Q: The target is an effector binding domain-containing protein from Lactobacillaceae.

Target sequence: MSFEIKTLHRKLISGLATVLPAATNPDELPAVSEVKDEYIKKLADSKEDYKVDSCENKFYGINFNTDKPNYLVGVRTETEIADLSSFEIPAGDYAEFTTDKKSRLELDQFIGGAYAEIMSSNDYNINGNFNIEIIDCLVENHDKEFKVLIPITNK

Starting minibinder sequence: MNIIAVALLHFLAFMESMDLPGEEAEKMYERFAKKMIEQYGDSMTEEDIEKLEKAREYFRRRKEKEKQ

Modelled complex:
Amino acid sequence: MSFEIKTLHRKLISGLATVLPAATNPDELPAVSEVKDEYIKKLADSKEDYKVDSCENKFYGINFNTDKPNYLVGVRTETEIADLSSFEIPAGDYAEFTTDKKSRLELDQFIGGAYAEIMSSNDYNINGNFNIEIIDCLVENHDKEFKVLIPITNK
Amino acid sequence: MNIIAVALLHFLAFMESMDLPGEEAEKMYERFAKKMIEQYGDSMTEEDIEKLEKAREYFRRRKEKEKQ
């Protein structure tokens, strides 16, 4: 097994959100990764503005679906913040995958591999239309690990 | 609930990383699509089905193009 089971409490993530470019084939995926990189950089450049509202020294990336795939990158906050988008991480069980891959495209490929692993599992089903990236603190992180958490339930 | 879109998006990225020959890529995609339908078909919307069909057509065309 290449993942750990984590039980999370509810968390509110506040940050910068965008609708991702449409992608229906592998050739279009680098453009998606570039938009994620753009928003991560936007947050990194502005995190000083939000530090008074931050509850944790971690960055979160949320891939979630409305009528289209969306990406939000932000920090945990106690309440919604004016002029920021928010996403509420539901309490529950998650499959946590960890990698030291560096490029945004490699990270998005890793997330796909995580879904492939869960779907080949006899024990778990995917339990939500989102996943959670944990991106280490951009300024002070000595170990550049990336984690993705995918919501699961027992089969 | 549209459970497919986030998983499909990332699975397509995963397939890009593998650089499979067209026939193998089509077979791998079909296994993914079959599992998604088996596990989540009751929750799939018409839009979910359309997205799966667009991706299937891409892999079919790629396989045929490689035979030329």
């Amino acid at each position: 097994m290449s993942f750990e089971i984590k039980t999370l409490h509810r968390k509110l993530i506040s940050g910068l959100a965008t609708v991702l470019p449409a992608a229906t084939n592998p050739d279009e995926l680098p453009a998606v990764s570039e938009v994620k990189d753009e928003y991560i950089k936007k947050l990194a450049d502005s995190k000083e503005d939000y530090k008074v509202d931050s509850c944790e020294n971690k960055f979160y990336g949320i891939n979630f679906n409305t009528d289209k795939p969306n990406y939000l990158v932000g920090v945990r906050t106690e309440t919604e913040i004016a002029d920021l988008s928010s996403f509420e991480i539901p309490a529950g069980d998650y499959a946590e995958f960890t990698t030291d891959k560096k490029s945004r495209l490699e990270l998005d490929q890793f997330i796909g591999g995580a879904y492939a692993e869960i779907m080949s599992s006899n024990d778990y089903n995917i339990n939500g239309n989102f996943n959670i990236e944990i991106i280490d603190c951009l300024v002070e992180n000595h170990d550049k690990e990336f984690k993705v958490l995918i919501p699961i339930t027992n089969k | 609930m549209n459970i497919i879109a986030v998983a499909l998006l990332h699975f397509l990225a995963f397939m890009e990383s593998m650089d499979l020959p067209g026939e193998e890529a089509e077979k791998m995609y079909e296994r993914f699509a079959k599992k998604m339908i088996e596990q989540y078909g009751d929750s799939m919307t018409e839009e979910d089905i359309e997205k799966l069909e667009k991706a299937r057509e891409y892999f079919r065309r790629r396989k045929e193009k490689e035979k030329q």

A: Every structure and effect described here comes from computational prediction, not measurement.

Q: Is binding impaired by p.His10Lys, in the binder's first helix?

A: Yes, severely, by prediction, so the starting design remains the current lead. His10 hydrogen-bonds to the target's Lys36 and nestles against its Asn63, Asp108, Ile111 and Tyr115. With lysine, no reliable binding arrangement emerges. A flexible, positive chain probably cannot replace a compact ring beside the target's own lysine.

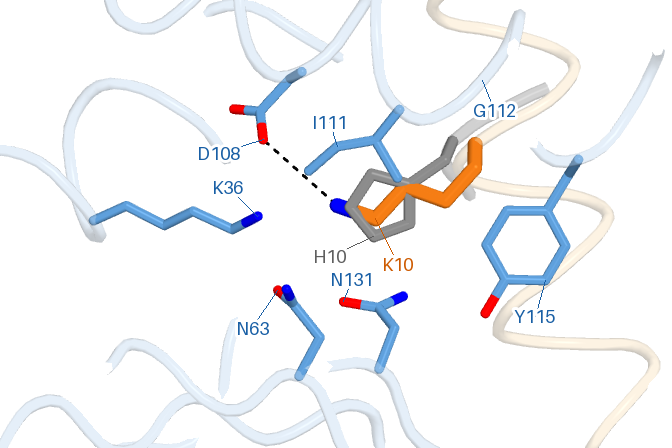
p.His10Lys near the target's Lys36, Asp108 and Tyr115, with the old side chain gray, the new one orange and target residues blue. In every panel, a dashed line is a polar contact in that particular model; the text goes by what most predictions agree on, which may be fewer bonds.

Q: Would p.Phe14Leu with p.Gln39Arg strengthen the binder's grip?

A: Yes, predicted binding strengthens, and this candidate becomes the current lead. In the first helix, Leu14 still covers the target's Gly112 and Gly113 but gives up phenylalanine's contact with Ala116. In the second, where glutamine only grazed the target, Arg39 lies against its Met119 and hydrogen-bonds to the backbone of Met119 and Ser121, despite the similarly charged Lys155 nearby. Either mutation, or both, could be responsible.

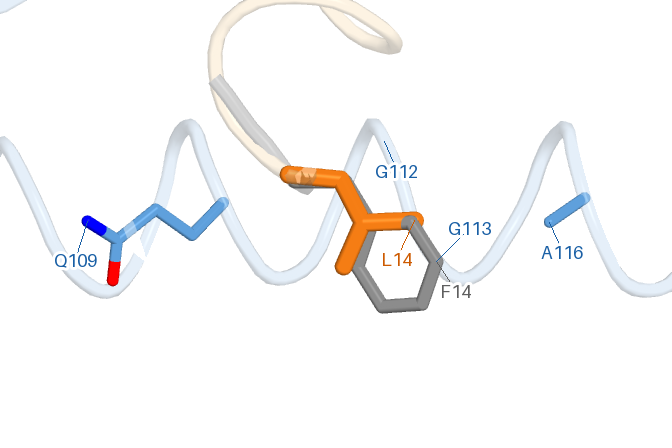
p.Phe14Leu beside the target's Gly112, Gly113 and Ala116.

Q: Is p.Glu47Gln, in the third helix, an improvement over the current lead?

A: No, it is predicted to be on par, and Glu47 stays. Both side chains merely brush the target's Asp67, so removing the negative charge apparently matters little.

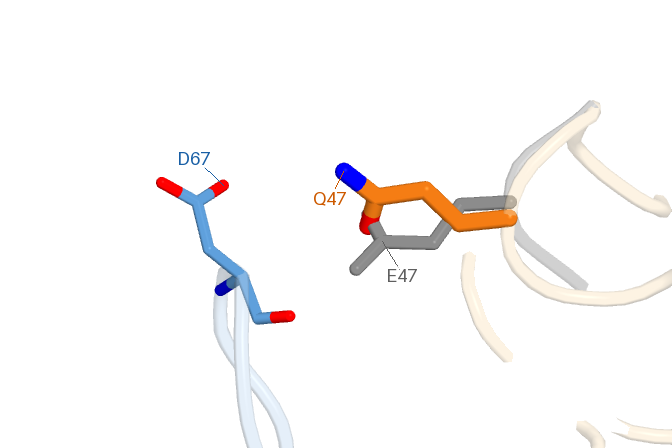
p.Glu47Gln near the target's Asp67.

Q: Is p.Ser17Gly better, worse or the same?

A: Better, as modelled, and it joins the current lead. Ser17, in the first helix, rests against the target's Gln109, whereas glycine hardly reaches it. Losing a contact does not explain a gain, though the extra room or backbone freedom might help neighbouring residues settle.

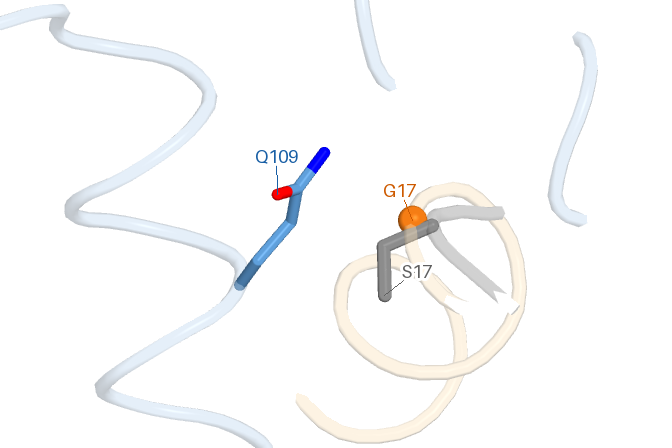
p.Ser17Gly beside the target's Gln109.

Q: Does p.Leu12Ile gain or lose affinity?

A: It loses predicted affinity, so Leu12 stays. From the first helix, both residues touch the target's Thr24, Asn25, Pro26 and Leu29, where a loop runs into a helix. However, the binder's Ile3 loses the target's Gly128, and its Glu16 loses Pro30. Isoleucine branches closer to the backbone, which may disturb how the helix sits.

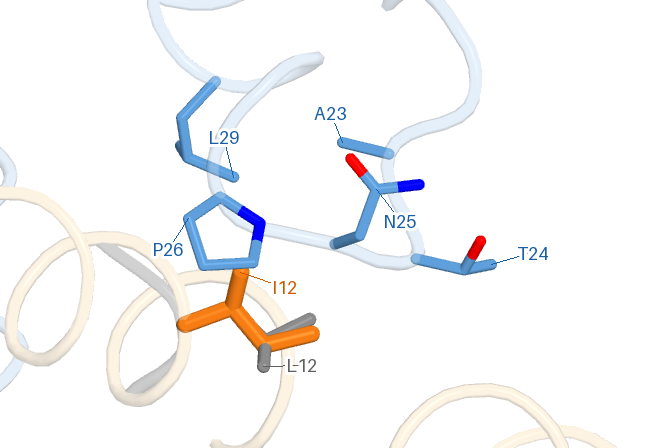
p.Leu12Ile against the target's Thr24, Asn25, Pro26 and Leu29.

Q: Is binding impaired by p.Leu14Tyr?

A: No, predicted binding is preserved, and the current lead stands. Tyrosine covers the target's Gly112 and Gly113, as leucine does, and also reaches Ala116. Glycines leave a flat patch on the target's helix, which plausibly has room for a ring.

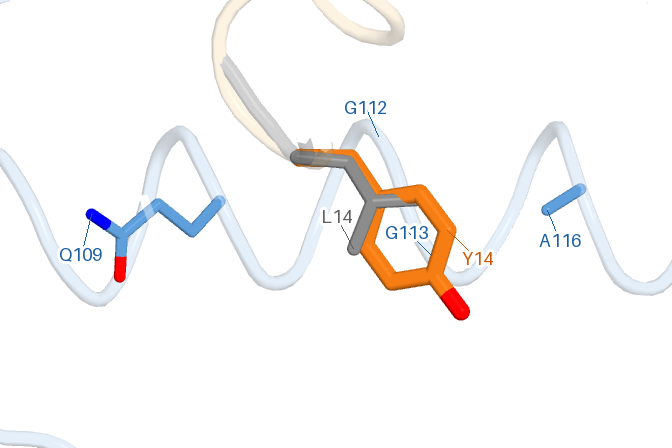
p.Leu14Tyr over the target's Gly112, Gly113 and Ala116.

Q: Would p.Leu14Met strengthen the grip?

A: No, computed binding stays roughly where it was, and Leu14 is kept. Methionine likewise adds the target's Ala116 to the glycine patch, while the binder's Asn2 gains a hydrogen bond to the target's Asn129. Extra contacts evidently need not bring an advantage.

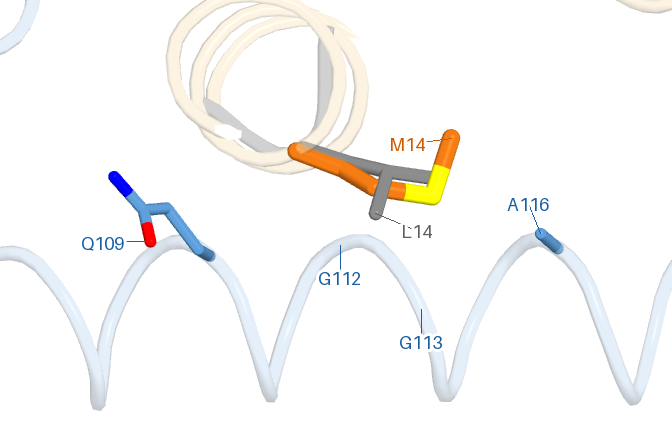
p.Leu14Met over the target's Gly112, Gly113 and Ala116.

Q: Is p.Leu12Lys with p.Arg39Glu an improvement?

A: No, the prediction is a large step backward, and neither is kept. Lys12 hydrogen-bonds to the backbone of the target's Ala23 and Thr24 and still touches Pro26 and Leu29. Glu39 trades arginine's backbone hydrogen bonds for a salt bridge with the target's Lys155. Meanwhile, the binder's Glu16 loses its hold on the target's Pro30 and Gln109. A charge beside nonpolar residues may be costly at position 12, but the two mutations' effects cannot be separated.

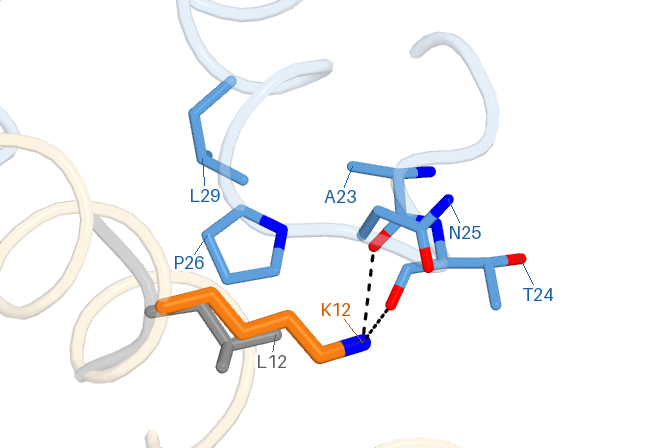
p.Leu12Lys among the target's Ala23, Thr24, Pro26 and Leu29.

Q: Is p.Leu12Met better, worse or the same?

A: The same, by prediction, so the current lead is unchanged. Methionine loses the target's Thr24 but keeps Asn25, Pro26 and Leu29. Being nonpolar and unbranched, it can probably adapt to the space leucine fills.

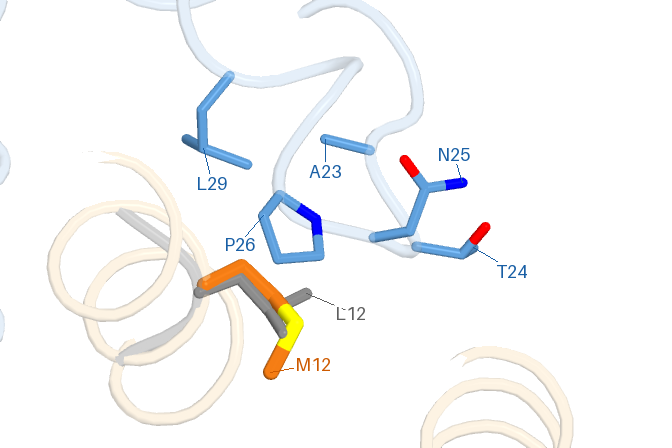
p.Leu12Met against the target's Asn25, Pro26 and Leu29.

Q: Does p.Lys54Met with p.Tyr58Glu, both in the third helix, gain or lose affinity?

A: It is expected to lose affinity, and both are dropped. Lys54 leans on the target's Thr24, which methionine scarcely meets. Tyr58 lies along the target's Asn25, Pro26 and Asp27 and hydrogen-bonds to Asp27, whereas glutamate contacts only Thr24. The binder's Arg62 gains a salt bridge with that aspartate, apparently too little compensation. Losing the ring is a plausible cause, though either mutation could contribute.

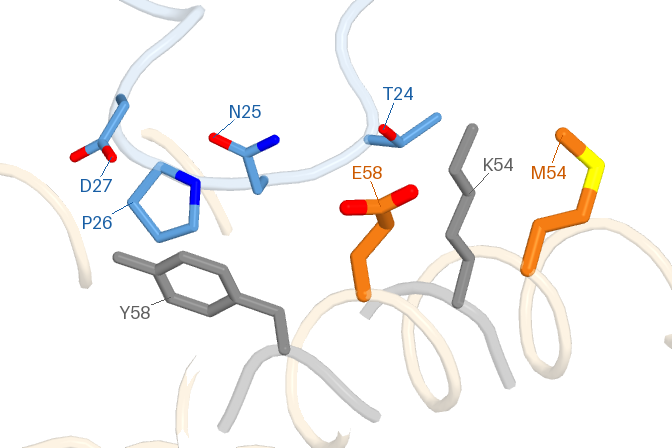
p.Lys54Met and p.Tyr58Glu near the target's Thr24, Asn25, Pro26 and Asp27.

Q: Is binding impaired by p.Met15Arg, in the first helix?

A: Yes, predicted binding is badly impaired, so Met15 stays. Methionine only skims the target's Pro26, yet arginine leaves no trustworthy model of the complex. So light a contact does not explain this; perhaps methionine supports the binder's own fold.

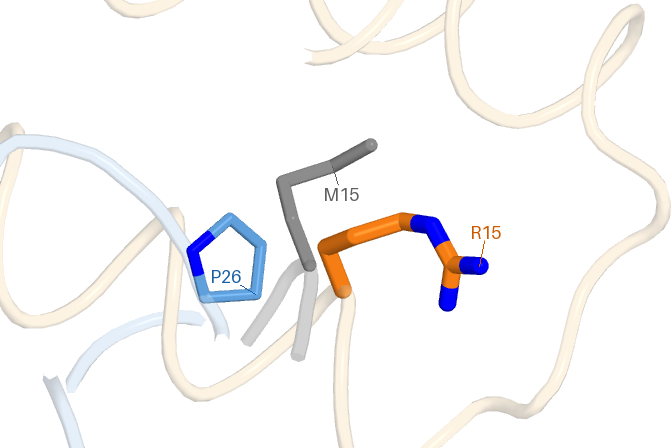
p.Met15Arg near the target's Pro26.

Q: Would p.Glu16Leu, next along that helix, strengthen the grip?

A: No, it greatly weakens the modelled grip and is discarded. Glu16 rests on the target's Pro26 and Pro30 and hydrogen-bonds to Gln109. Leucine cannot make that bond and, in an altered pose, only grazes the target's Gln109 and Ala116. Glutamate's reach and polar tip probably help position the helix.

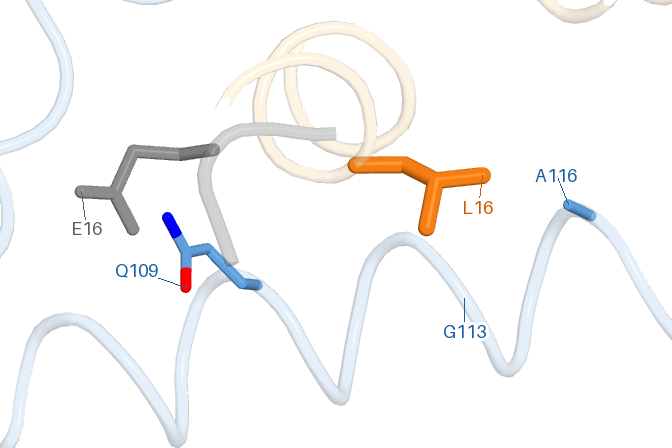
p.Glu16Leu near the target's Gln109 and Ala116, with the old binder laid onto the new pose.

Q: Is p.Leu12Asn an improvement?

A: No, it is a major predicted setback, and leucine stays. Asparagine retains the target's Asn25, Pro26 and Leu29 but loses Thr24, while the binder's Lys54 also loses Thr24 and its Tyr40 loses the target's Met119. Methionine keeps the same partners here without penalty, so asparagine's polarity or shorter length is the likelier problem.

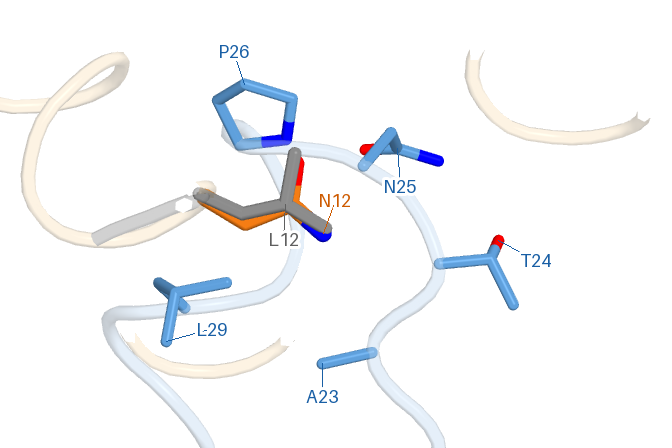
p.Leu12Asn beside the target's Asn25, Pro26 and Leu29.

Q: Is p.Ala13Asn better, worse or the same?

A: Much worse, as computed, so Ala13 remains. From the first helix, alanine fits against the target's Leu29 and Asp108. Asparagine adds Gln109, but the binder's Leu9, Leu12 and Glu16 lose the target's Leu29, Pro26 and Pro30, respectively. The larger, polar side chain seems to wedge the surfaces apart.

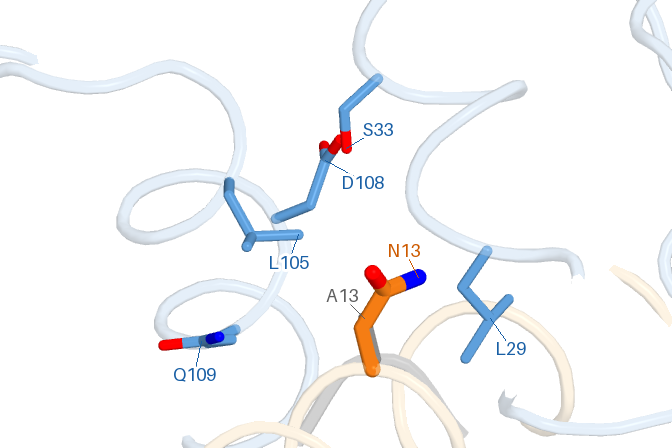
p.Ala13Asn among the target's Leu29, Asp108 and Gln109.

Q: Does p.Tyr58Lys gain or lose affinity?

A: It loses a great deal of predicted affinity and is not kept. Lysine abandons tyrosine's contacts with the target's Asn25, Pro26 and Asp27 and hydrogen-bonds to Thr24, which the binder's Lys54 no longer touches. Despite its positive charge, it forms no salt bridge with the target's Asp27. This suggests that tyrosine's ring and hydroxyl matter more than charge.

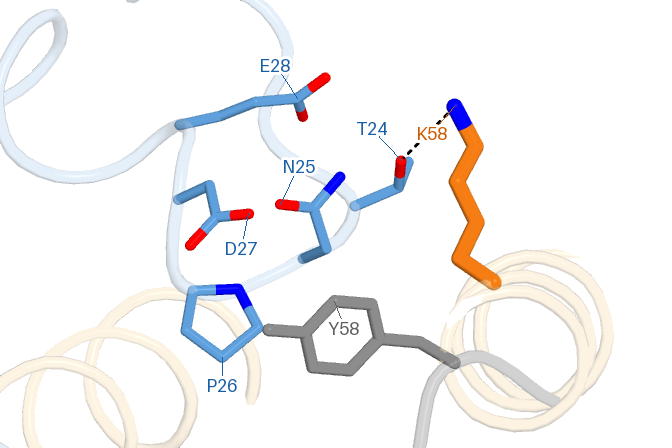
p.Tyr58Lys near the target's Thr24, Asn25, Pro26 and Asp27.

Q: Is binding impaired by p.Ile3Pro?

A: Not at all; predicted binding is enhanced, and this candidate becomes the current lead. Ile3 touches Gly128 in a target loop, whereas proline sits against Ile126 in the adjoining strand. The binder's Asn2 loses a backbone hydrogen bond to the target's Asn129, and its Val6 loses Phe64. Proline is well tolerated at the start of a helix, as here, so its rigidity and new nonpolar contact may outweigh those losses.

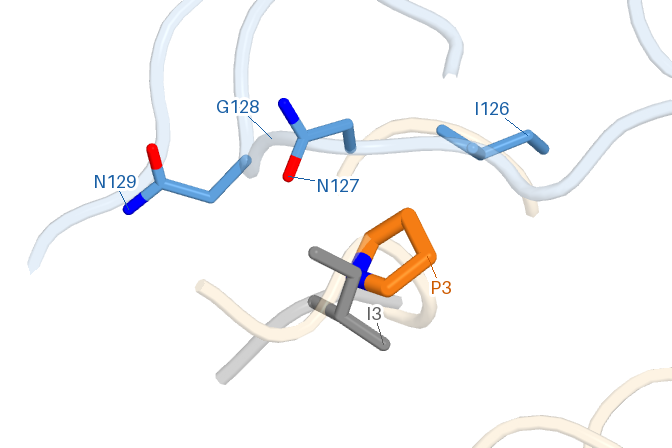
p.Ile3Pro beside the target's Ile126, Gly128 and Asn129.

Q: Would the reversion p.Arg39Gln strengthen the grip?

A: No, modelled binding holds about level, and Arg39 stays. Glutamine gives up the backbone hydrogen bonds to the target's Met119 and Ser121 and only brushes Asn125 and Lys155. Elsewhere, the binder's Phe32 gains the target's Met119 as its Tyr40 loses it. Arginine's bonds therefore look dispensable in this design, perhaps because repulsion from the target's Lys155 offsets them.

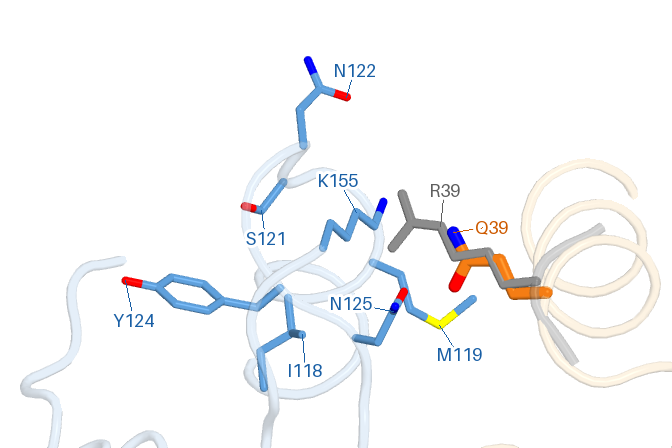
p.Arg39Gln near the target's Met119, Ser121, Asn125 and Lys155.

Q: Is p.Lys54Arg an improvement?

A: No, the two are on par in the prediction, so Lys54 stays. Both long, positive side chains lean on the target's Thr24 and appear interchangeable.

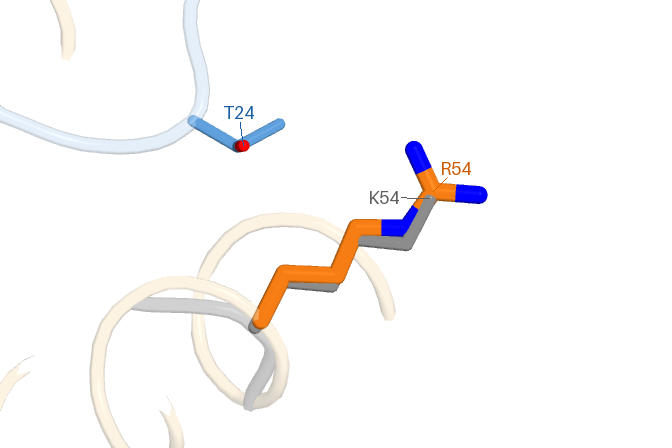
p.Lys54Arg beside the target's Thr24.

Q: Which design is best overall?

A: The one carrying p.Ile3Pro, p.Phe14Leu, p.Ser17Gly and p.Gln39Arg. It is predicted to bind far better than the starting design, with a confidently modelled interface.

Final sequence: MNPIAVALLHFLALMEGMDLPGEEAEKMYERFAKKMIERYGDSMTEEDIEKLEKAREYFRRRKEKEKQ

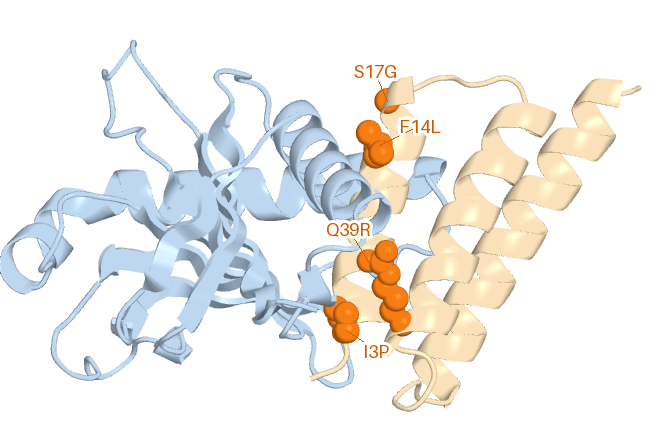
The final complex, with the target pale blue, the binder pale orange and side chains that differ from the start as orange spheres.

Q: What does this target want from a binder?

A: The predictions favor a closely fitted first helix. It carries histidine at 10 to hydrogen-bond with the target's Lys36, leucine or methionine at 12 against the target's Pro26 and Leu29, a small alanine at 13, methionine at 15, and glutamate at 16 to reach the target's Gln109. Proline at 3 and glycine at 17 each improve predicted binding, while leucine, methionine and tyrosine serve equally at 14, over the target's glycine patch.

In the second helix, the binder's Lys35, Met36 and Tyr40 gather around the target's Met119, although their individual importance is untested. In the third, the predictions favor tyrosine at 58, along the target's Asn25 to Asp27. There is latitude for arginine or glutamine at binder position 39, glutamate or glutamine at 47, and lysine or arginine at 54.

The predictions argue against positive charge at binder positions 10 and 15, asparagine or isoleucine at 12, asparagine's added bulk at 13, leucine at 16, and a flexible charged chain at 58. They favor preserving this close fit over adding hydrogen bonds or salt bridges at its expense.